# Mutating an antibody Fv against a lipocalin-like domain-containing protein

The target is a lipocalin-like domain-containing protein: MKKTALLVLILLIQFSYSQETKISKAELLKAFNETIVQKEKGIINTNSNPWFTDNTNENYFKKDTITLKNAKSYKRDYCKIINWNFYKKDAFCIGNADYCNEPPSQKVTTENDWIKLNVEKEENYLIIELFNQNKLIDKFKILSLEKKESEYEKGKMDYILKLKRLTE

The starting antibody Fv is: VH: QVQLVQSGAEVKKPGASVKVSCKASGYDFLDFKIHWVRQAPGQRLEWMGWIDIGFVVEKYSQKFQGRVTITRDTSASTAYMELSSLRSEDTAVYYCAGFVTDTTVSDALDYWGQGTLVTVSS VL: DIQMTQSPSTLSASVGDRVTITCRASQSIYGELAWYQQKPGKAPKLLIYDATSLQSGVPSRFSGSGSGTEFTLTISSLQPDDFATYYCQQHASRPYTFGQGTKVEIK

Structure prediction before any mutation:
């Protein structure tokens, strides 16, 4: 009885520690940096390695919780996609793609698609601020970052990043 | 070679403002992130704020919010820090310091200016 | 604000000594800590970034360790050039606070 209560208490203490922020600003930026693709020197790389998310019904812009994935091979149930195409650890281009019909379409990139990312630590969590042309356009709390070895490319990592939008 | 070169020493009266310049060279100015840090005599270093040059995003220490303004002039490859409503306790050496954003994942301050002594006396 | 506390405030040592300086944060900063060396009349110089990584051009006798709230700067064999004041800085959360410094003096 008392031994069982002690074990439960130990597990609760360990669970409490797991509720704190699990990732540092440096770890997050390193994850973004590792996914930057370089195919040829001095050429814009058109084969991106994006962090991608479901944009069915424009849900990327409307939902509070956003799940971004960076993986070489990943099954998905959606054909409308928002991509974060990092070209620096703290800067990316938003891609807006529609594969629901033939031929596939992609929104033409404009000045509004170039995003600067700033990461700040609050007391117990990280905040991502997104800027376009020096104007804050989005703000997120980091919920989690999962990292696991890729099934399809030895030595590469797959990532799942969960965000909670703060104030629309 | 990356260098940060600051303007010269200044003597100010209480209530005045001071504007310190920081000229960056050795890399594309738009890739710099410039911090301002001061050190009063015999005291620890104190962070004041930063600017991301390329995206013109600034953040300030709450202690200095409302009194400090950090700006840049891309044609001169120069960042500026202006501190207003000066008091005697603002007497310090003011440093600009920073890094180039595309060569590091760290926010550590790789490069430092030589410092600018600002003396506030009546 | 995250408080950074260094110990000791002053340290007397001889050339060849192993020197250890400790920095403690009032809350977790993970590994987002830098160490700087400052000599009188000079700007600080970066030694260690991200708690453990040696800056380019810094002698290998310098090393950093720690994570979370407790961090250590070690000089494995003190040299005459190493007599200076050392500061830690956290860069996890604004304002990016510095420790009060540790002056390393000749014994």
């Amino acid at each position: 009885m008392k031994k069982t209560a002690l074990l439960v208490l130990i597990l609760l203490i360990q669970f409490s520690y797991s509720q704190e922020t699990k990732i540092s600003k440096a770890e997050l930026l390193k994850a973004f940096n590792e996914t930057i693709v370089q195919k040829e020197k001095g050429i814009i790389n058109t084969n991106s390695n994006p962090w991608f998310t479901d944009n069915t019904n424009e849900n990327y812009f409307k939902k509070d919780t956003i799940t971004l994935k960076n993986a070489k091979s990943y099954k998905r149930d959606y054909c409308k996609i928002i991509n974060w195409n990092f070209y620096k650890k703290d800067a990316f281009c938003i891609g807006n793609a529609d594969y629901c019909n033939e031929p596939p379409s992609q929104k033409v990139t404009t000045e509004n698609d170039w995003i600067k990312l700033n990461v700040e630590k609050e007391e117990n969590y990280l905040i991502i601020e997104l800027f376009n042309q020096n104007k804050l356009i989005d703000k997120f709390k980091i919920l989690s970052l999962e990292k696991k070895e890729s099934e399809y490319e030895k030595g590469k990592m797959d990532y799942i990043l969960k965000l909670k939008r703060l104030t629309e | 070679q990356v260098q940060l070169v600051q303007s010269g020493a200044e003597v100010k009266k209480p209530g005045a403002s001071v504007k310190v310049s920081c000229k960056a060279s050795g890399y594309d100015f738009l890739d710099f992130k410039i911090h301002w840090v001061r050190q009063a005599p015999g005291q620890r270093l104190e962070w004041m704020g930063w600017i991301d040059i390329g995206f013109v995003v600034e953040k300030y220490s709450q202690k200095f919010q409302g009194r400090v303004t950090i700006t840049r002039d891309t044609s001169a490859s120069t960042a500026y820090m202006e501190l207003s409503s000066l008091r005697s306790e603002d007497t310090a050496v003011y440093y600009c310091a920073g890094f180039v954003t595309d060569t590091t994942v760290s926010d550590a301050l790789d490069y430092w200016g030589q410092g600018t002594l600002v003396t506030v006396s009546s | 604000d995250i408080q950074m506390t260094q110990s000791p405030s002053t340290l007397s040592a001889s050339v060849g000594d192993r020197v250890t300086i400790t920095c403690r944060a009032s809350q977790s900063i993970y590994g987002e800590l830098a160490w700087y060396q400052q000599k009188p009349g000079k700007a600080p110089k970066l030694l260690i970034y991200d708690a453990t990584s040696l800056q380019s051009g810094v002698p290998s006798r310098f090393s950093g360790s720690g994570s979370g709230t407790e961090f250590t700067l070690t000089i494995s064999s003190l040299q005459p050039d190493d007599f200076a004041t050392y500061y830690c800085q956290q860069h996890a959360s604004r304002p990016y606070t510095f420790g009060q410094g540790t002056k390393v003096e000749i014994k």

Numbering is sequential along each chain. The target site spans a helix running through Lys25 and Asn33, a segment from Tyr87 to Ala91, strands carrying Trp114 to Glu122 and Phe131, and nearby loops. Every structure and outcome here is computed rather than measured.

## Round 1: heavy-chain V105I

The mutation enlarges Val105 in CDR-H3 by one carbon. The valine's contacts are unknown, because the starting antibody cannot be placed reliably on the target.

Predicted binding under V105I is improved, and this design becomes the current lead. Ile105 rests against target Lys30, so the extra carbon probably helps it reach the helix.

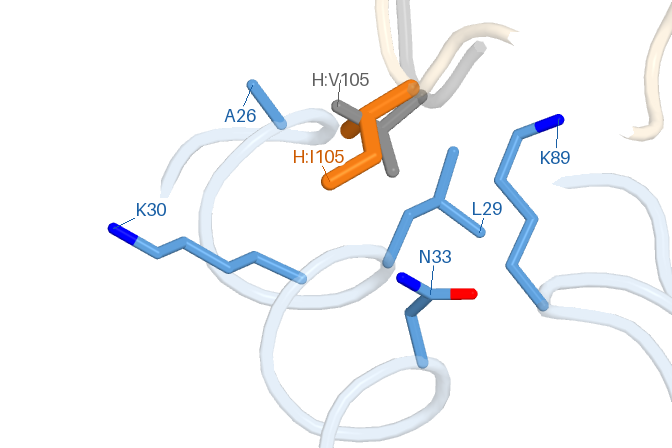
Heavy-chain V105I, old side chain gray and new orange, with target Leu29, Lys30 and Asn33 in blue. These views use one predicted model apiece and draw its polar contacts as dashes; the text follows the consensus of the predictions, so the two can differ.

## Round 2: light-chain S28R

Ser28 in CDR-L1 hydrogen-bonds to target Lys121 through its backbone.

With S28R, the modelled interaction is essentially undisturbed, and the lead keeps serine. The arginine only grazes Lys121, so its long side chain seems to add little.

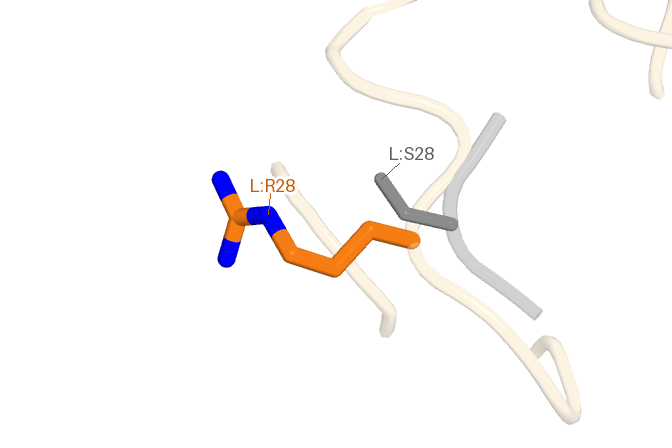
Light-chain S28R, with no target residue near enough to draw.

## Round 3: light-chain E32Y

Glu32 in CDR-L1 hydrogen-bonds to the backbone of target Lys25 and Ala26 and lies against Lys25.

Per the model, binding after E32Y moves sharply downward from the current lead, and no dependable complex emerges. A carboxylate suits the exposed backbone amides at the start of a helix, a role that bulky, neutral tyrosine probably cannot fill.

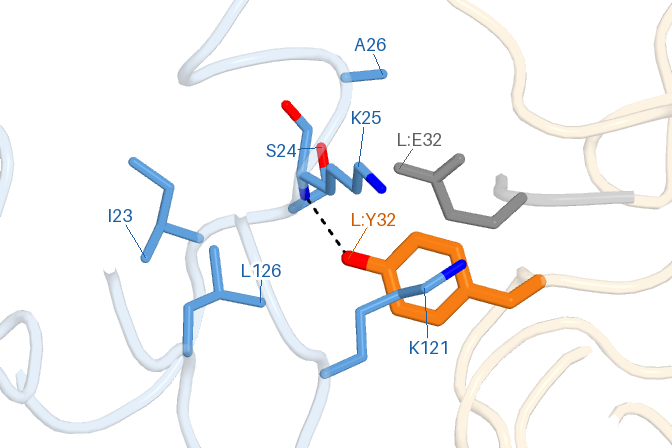
Light-chain E32Y with target Ser24, Lys25 and Ala26.

## Round 4: heavy-chain V56Y and V57W, light-chain R94K and Y96R

In CDR-H2, Val56 brushes target Asn134 and Val57 leans on target Phe131. In CDR-L3, Arg94 forms a salt bridge with target Glu120, to which Tyr96 hydrogen-bonds.

As far as predicted binding goes, the set is severely detrimental and is dropped. The antibody's placement becomes uncertain. The new aromatic rings may crowd CDR-H2, but no single mutation can be blamed.

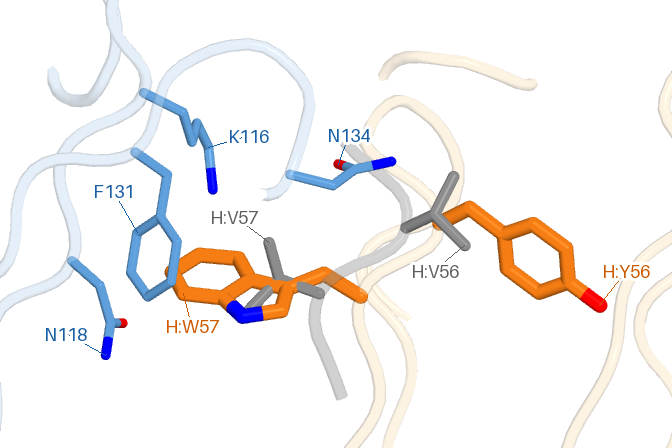
Heavy-chain V57W and V56Y with target Lys116, Phe131 and Asn134.

## Round 5: heavy-chain V56G and D102V, light-chain G31N and R94W

Heavy-chain Asp102 pairs with target Lys88, and light-chain Arg94 with target Glu120. Heavy-chain Val56 skims target Asn134, while light-chain Gly31 has no consistent partner.

Computed binding under these mutations is greatly impaired, and the lead stands. No reliable structure shows why, though replacing salt-bridging residues with hydrophobic ones is a plausible cause.

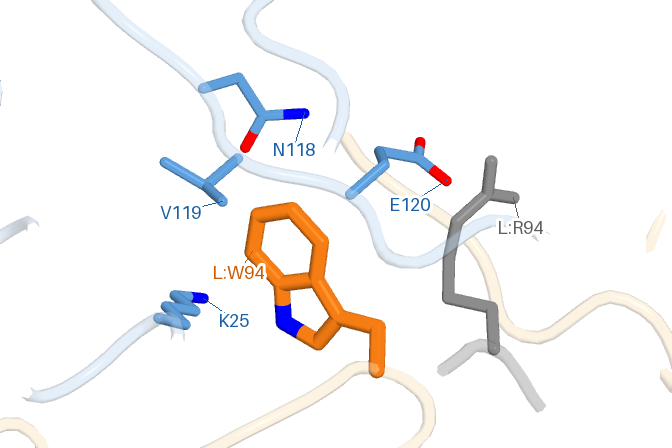
Light-chain R94W with target Lys25, Asn118 and Glu120.

## Round 6: light-chain S93I

Ser93 in CDR-L3 sits against target Lys121 and hydrogen-bonds to its backbone.

Due to S93I, the predicted interaction is badly undermined, leaving no clear binding arrangement, so serine stays. Isoleucine has no hydroxyl to make that bond, and its branched side chain may not fit so near the target backbone.

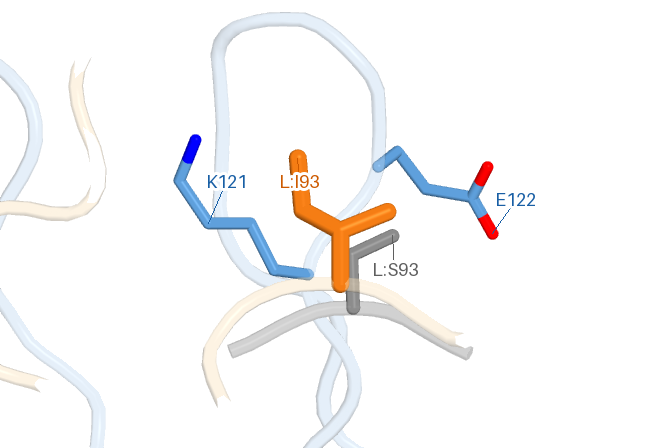
Light-chain S93I with target Lys121 and Glu122.

## Round 7: heavy-chain F55A, V56Q and K59H, light-chain S93Y

In CDR-H2, Phe55 contacts target Lys116 and Asn134, Val56 grazes Asn134, and Lys59 pairs with target Glu129. Light-chain Ser93 bonds to the backbone of target Lys121.

Per the model, binding after these mutations falls far below that of the current lead, with no trustworthy complex. Losing the ring, the charge or the small hydroxyl side chain could each contribute.

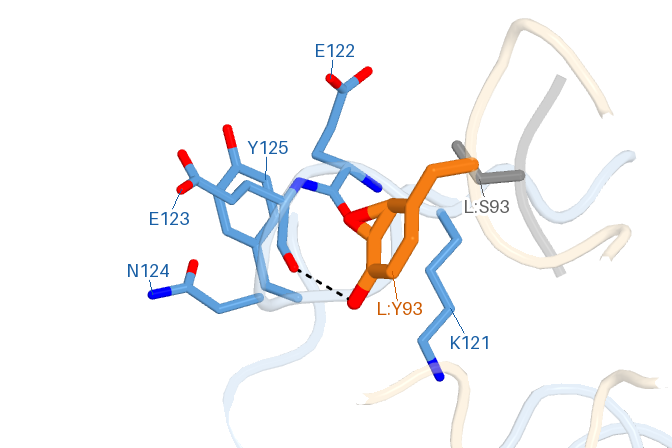
Light-chain S93Y with target Lys121, Glu122 and Glu123.

## Round 8: heavy-chain V57P and K59L, light-chain E32S and S93N

Heavy-chain Val57 and Lys59 meet target Phe131 and Glu129, respectively. Light-chain Glu32 and Ser93 both hydrogen-bond to the target backbone.

For predicted binding, the combination is strongly detrimental and is discarded. The antibody finds no settled position, perhaps because several polar contacts change at once while proline constrains CDR-H2.

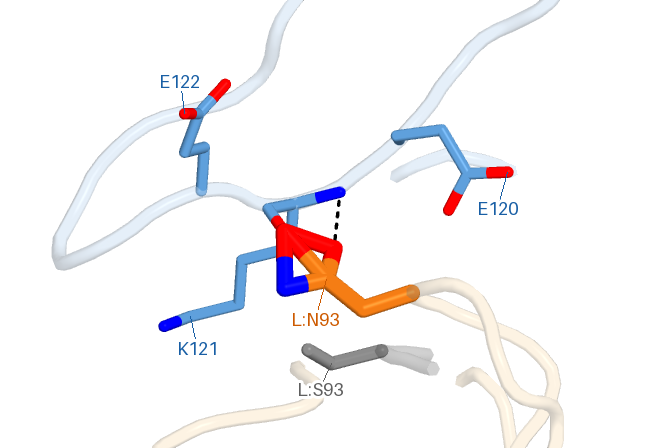
Light-chain S93N with target Glu120, Lys121 and Glu122.

## Round 9: light-chain E32D

This mutation shortens Glu32, which bonds to the backbone of target Lys25 and Ala26, without changing its charge.

Modelled binding under E32D is improved, and the mutation joins the lead. Asp32 makes the same contacts, so these alone do not explain the gain; a less flexible side chain may cost less to hold in place. Elsewhere, heavy-chain Phe55 now reaches target Ile115.

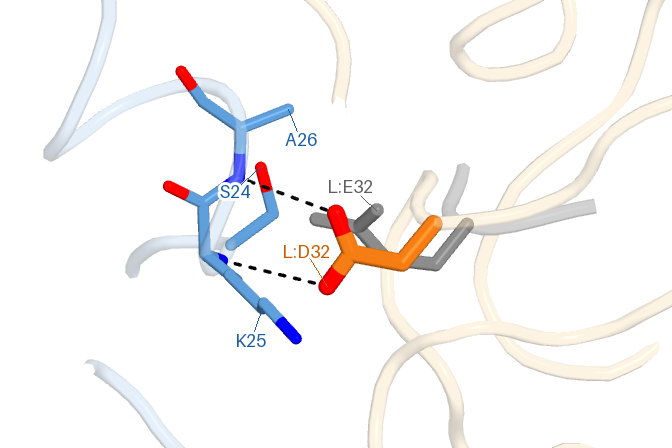
Light-chain E32D with target Ser24, Lys25 and Ala26.

## Round 10: heavy-chain G54E

Gly54 in CDR-H2 has no side chain and no lasting contact with the target.

Due to G54E, the predicted interaction is greatly reinforced, giving a new lead. Glu54 forms salt bridges with target Lys41 and Lys88, and it lies against and hydrogen-bonds to target Tyr87. The acid appears to fill a vacant, positively charged spot.

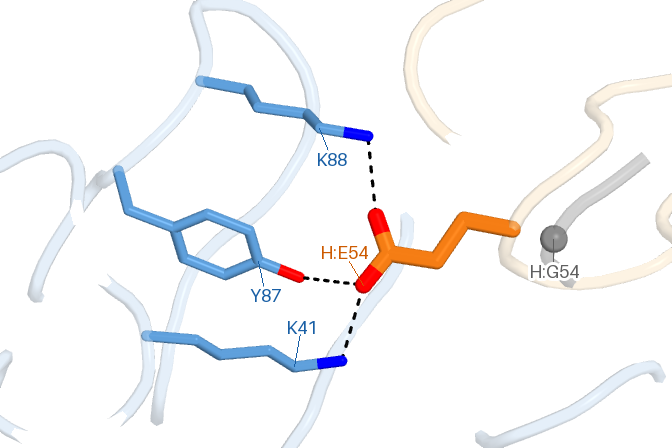
Heavy-chain G54E with target Lys41, Tyr87 and Lys88.

## Round 11: heavy-chain D31W, E54L and F55Y, light-chain D50M

Heavy-chain Asp31 in CDR-H1 pairs with target Lys88, which Glu54 engages along with Lys41 and Tyr87. Heavy-chain Phe55 covers target Ala91, Trp114, Ile115 and Lys116. Light-chain Asp50 in CDR-L2 touches target Ala26.

Per the model, binding after these mutations moves steeply downward, and the lead is retained. The complex is too uncertain to inspect, but removing acids beside the target's lysines probably contributes.

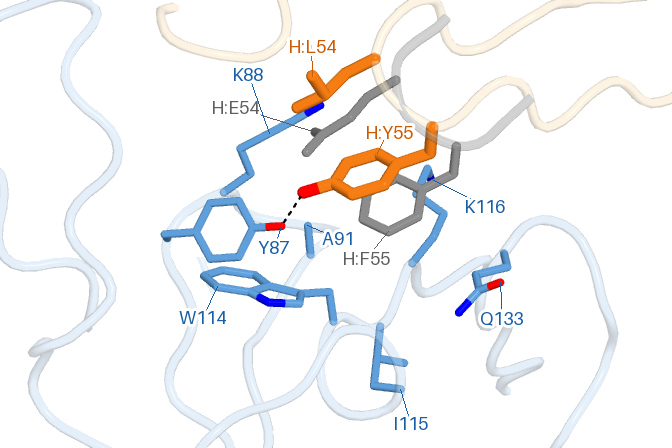
Heavy-chain F55Y and E54L with target Tyr87, Lys88, Trp114 and Lys116.

## Round 12: heavy-chain F55Y

On its own, F55Y adds a hydroxyl to the ring covering target Ala91, Trp114, Ile115 and Lys116.

As far as computed binding goes, F55Y is highly detrimental, so phenylalanine stays. Tyr55 keeps that packing and even hydrogen-bonds to target Tyr87. However, heavy-chain Lys59 loses its salt bridge with target Glu129, and CDR-H3 rearranges its backbone bonds to target Lys89. Making room for the hydroxyl may shift the wider interface.

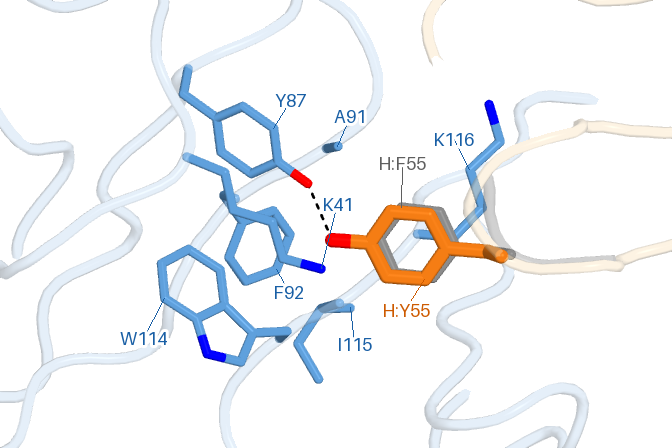
Heavy-chain F55Y with target Tyr87, Ala91, Trp114, Ile115 and Lys116.

## Round 13: heavy-chain V56A, light-chain Y30D, A92V and R94K

Heavy-chain Val56 brushes target Asn134. Light-chain Tyr30 in CDR-L1 lies across target Lys22, Ile23, Ser24 and Lys121. In CDR-L3, Ala92 bonds backbone to backbone with target Lys121, and Arg94 pairs with target Glu120.

Predicted binding under this set is improved, and all four mutations enter the lead. Asp30 gains a salt bridge with target Lys121, and Val92 adds packing against target Lys25. Lys94 keeps the Glu120 bridge and hydrogen-bonds to target Asn118, although it approaches the like-charged Lys25. Ala56 remains peripheral. Better charge pairing and packing may both help, but the credit cannot be divided.

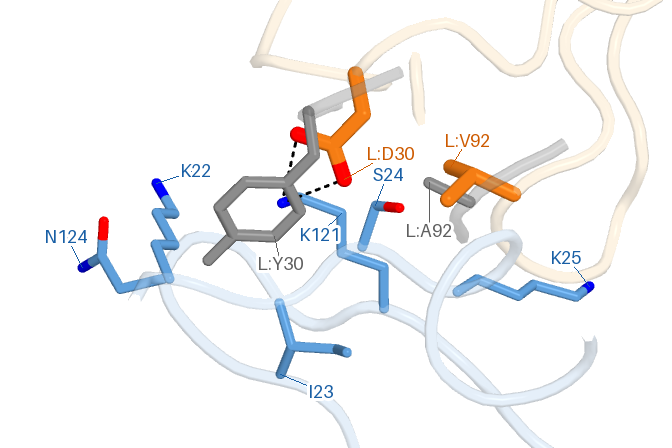
Light-chain Y30D and A92V with target Ser24, Lys25 and Lys121.

## Round 14: heavy-chain D31P

Asp31 in CDR-H1 forms a salt bridge with target Lys88.

Due to D31P, the modelled interaction is undermined, and the lead keeps aspartate. Proline scarcely reaches Lys88, and neighbouring heavy-chain Leu30 loses its backbone bond to that lysine. Both the missing charge and an altered loop shape may matter.

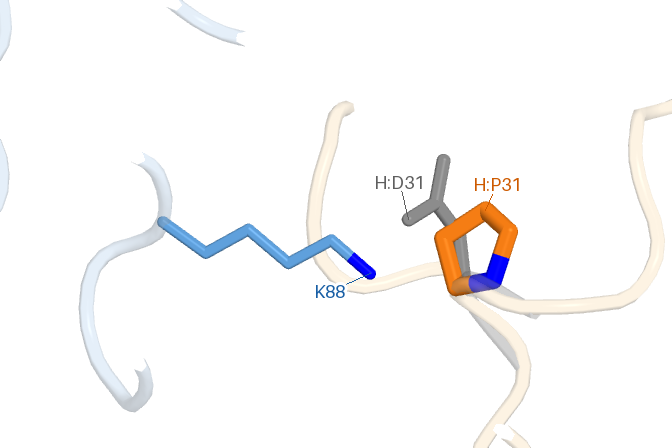
Heavy-chain D31P with target Lys88.

## Round 15: heavy-chain L30F and F55W, light-chain V92I and Y96R

Heavy-chain Leu30 bonds through its backbone to target Lys88. Heavy-chain Phe55 covers the patch around target Trp114 and shares a backbone bond with target Asn134. Light-chain Val92 touches target Lys25 and Lys121, and light-chain Tyr96 now hydrogen-bonds to Lys25.

Per the model, binding after these mutations drops far below that of the current lead. Phe30 loses steady contact, Trp55 loses the Asn134 bond, and heavy-chain Glu54 parts from target Tyr87. Ile92 no longer rests on Lys25, while Arg96 pairs with target Glu120 but brings positive charge near Lys25. Crowding and repulsion are plausible causes, though neither is isolated.

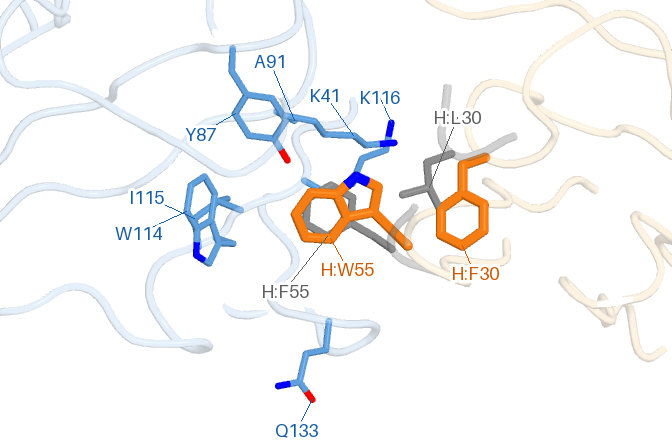
Heavy-chain F55W and L30F with target Tyr87, Trp114 and Lys116.

## The resulting design

The best design by predicted binding comes from round 13. It carries heavy-chain G54E, V56A and V105I with light-chain Y30D, E32D, A92V and R94K. It is predicted to bind far better than the start, through a confidently modelled interface.

Its sequence is: VH: QVQLVQSGAEVKKPGASVKVSCKASGYDFLDFKIHWVRQAPGQRLEWMGWIDIEFAVEKYSQKFQGRVTITRDTSASTAYMELSSLRSEDTAVYYCAGFVTDTTISDALDYWGQGTLVTVSS VL: DIQMTQSPSTLSASVGDRVTITCRASQSIDGDLAWYQQKPGKAPKLLIYDATSLQSGVPSRFSGSGSGTEFTLTISSLQPDDFATYYCQQHVSKPYTFGQGTKVEIK

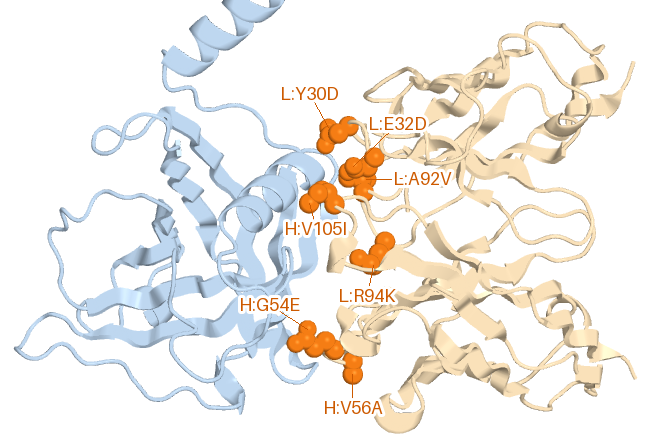
The whole final complex, target pale blue and antibody pale orange, with side chains that differ from the start as orange spheres.

## What this target wants from a binder

The predictions favor acids facing the target's lysines. Single mutations support heavy-chain Glu54, at target Lys41 and Lys88, and heavy-chain Asp31, also at Lys88. Heavy-chain Asp52, Asp102 and Asp107 and light-chain Asp30 extend the pattern to target Lys116, Lys39, Lys25 and Lys121, respectively, though none is tested alone. Target Glu120 and Glu129 take the reverse pairing, with light-chain Lys94 and heavy-chain Lys59.

Against exposed target backbone, the predictions favor short polar side chains, namely light-chain Asp32 and Ser93. For packing, they favor heavy-chain Phe55 by target Trp114 and heavy-chain Ile105 on the helix, where it ends up against target Leu29 and Asn33.

They argue against bulky replacements at light-chain positions 32 and 93, tyrosine at heavy-chain position 55, and removing the acids around target Lys88.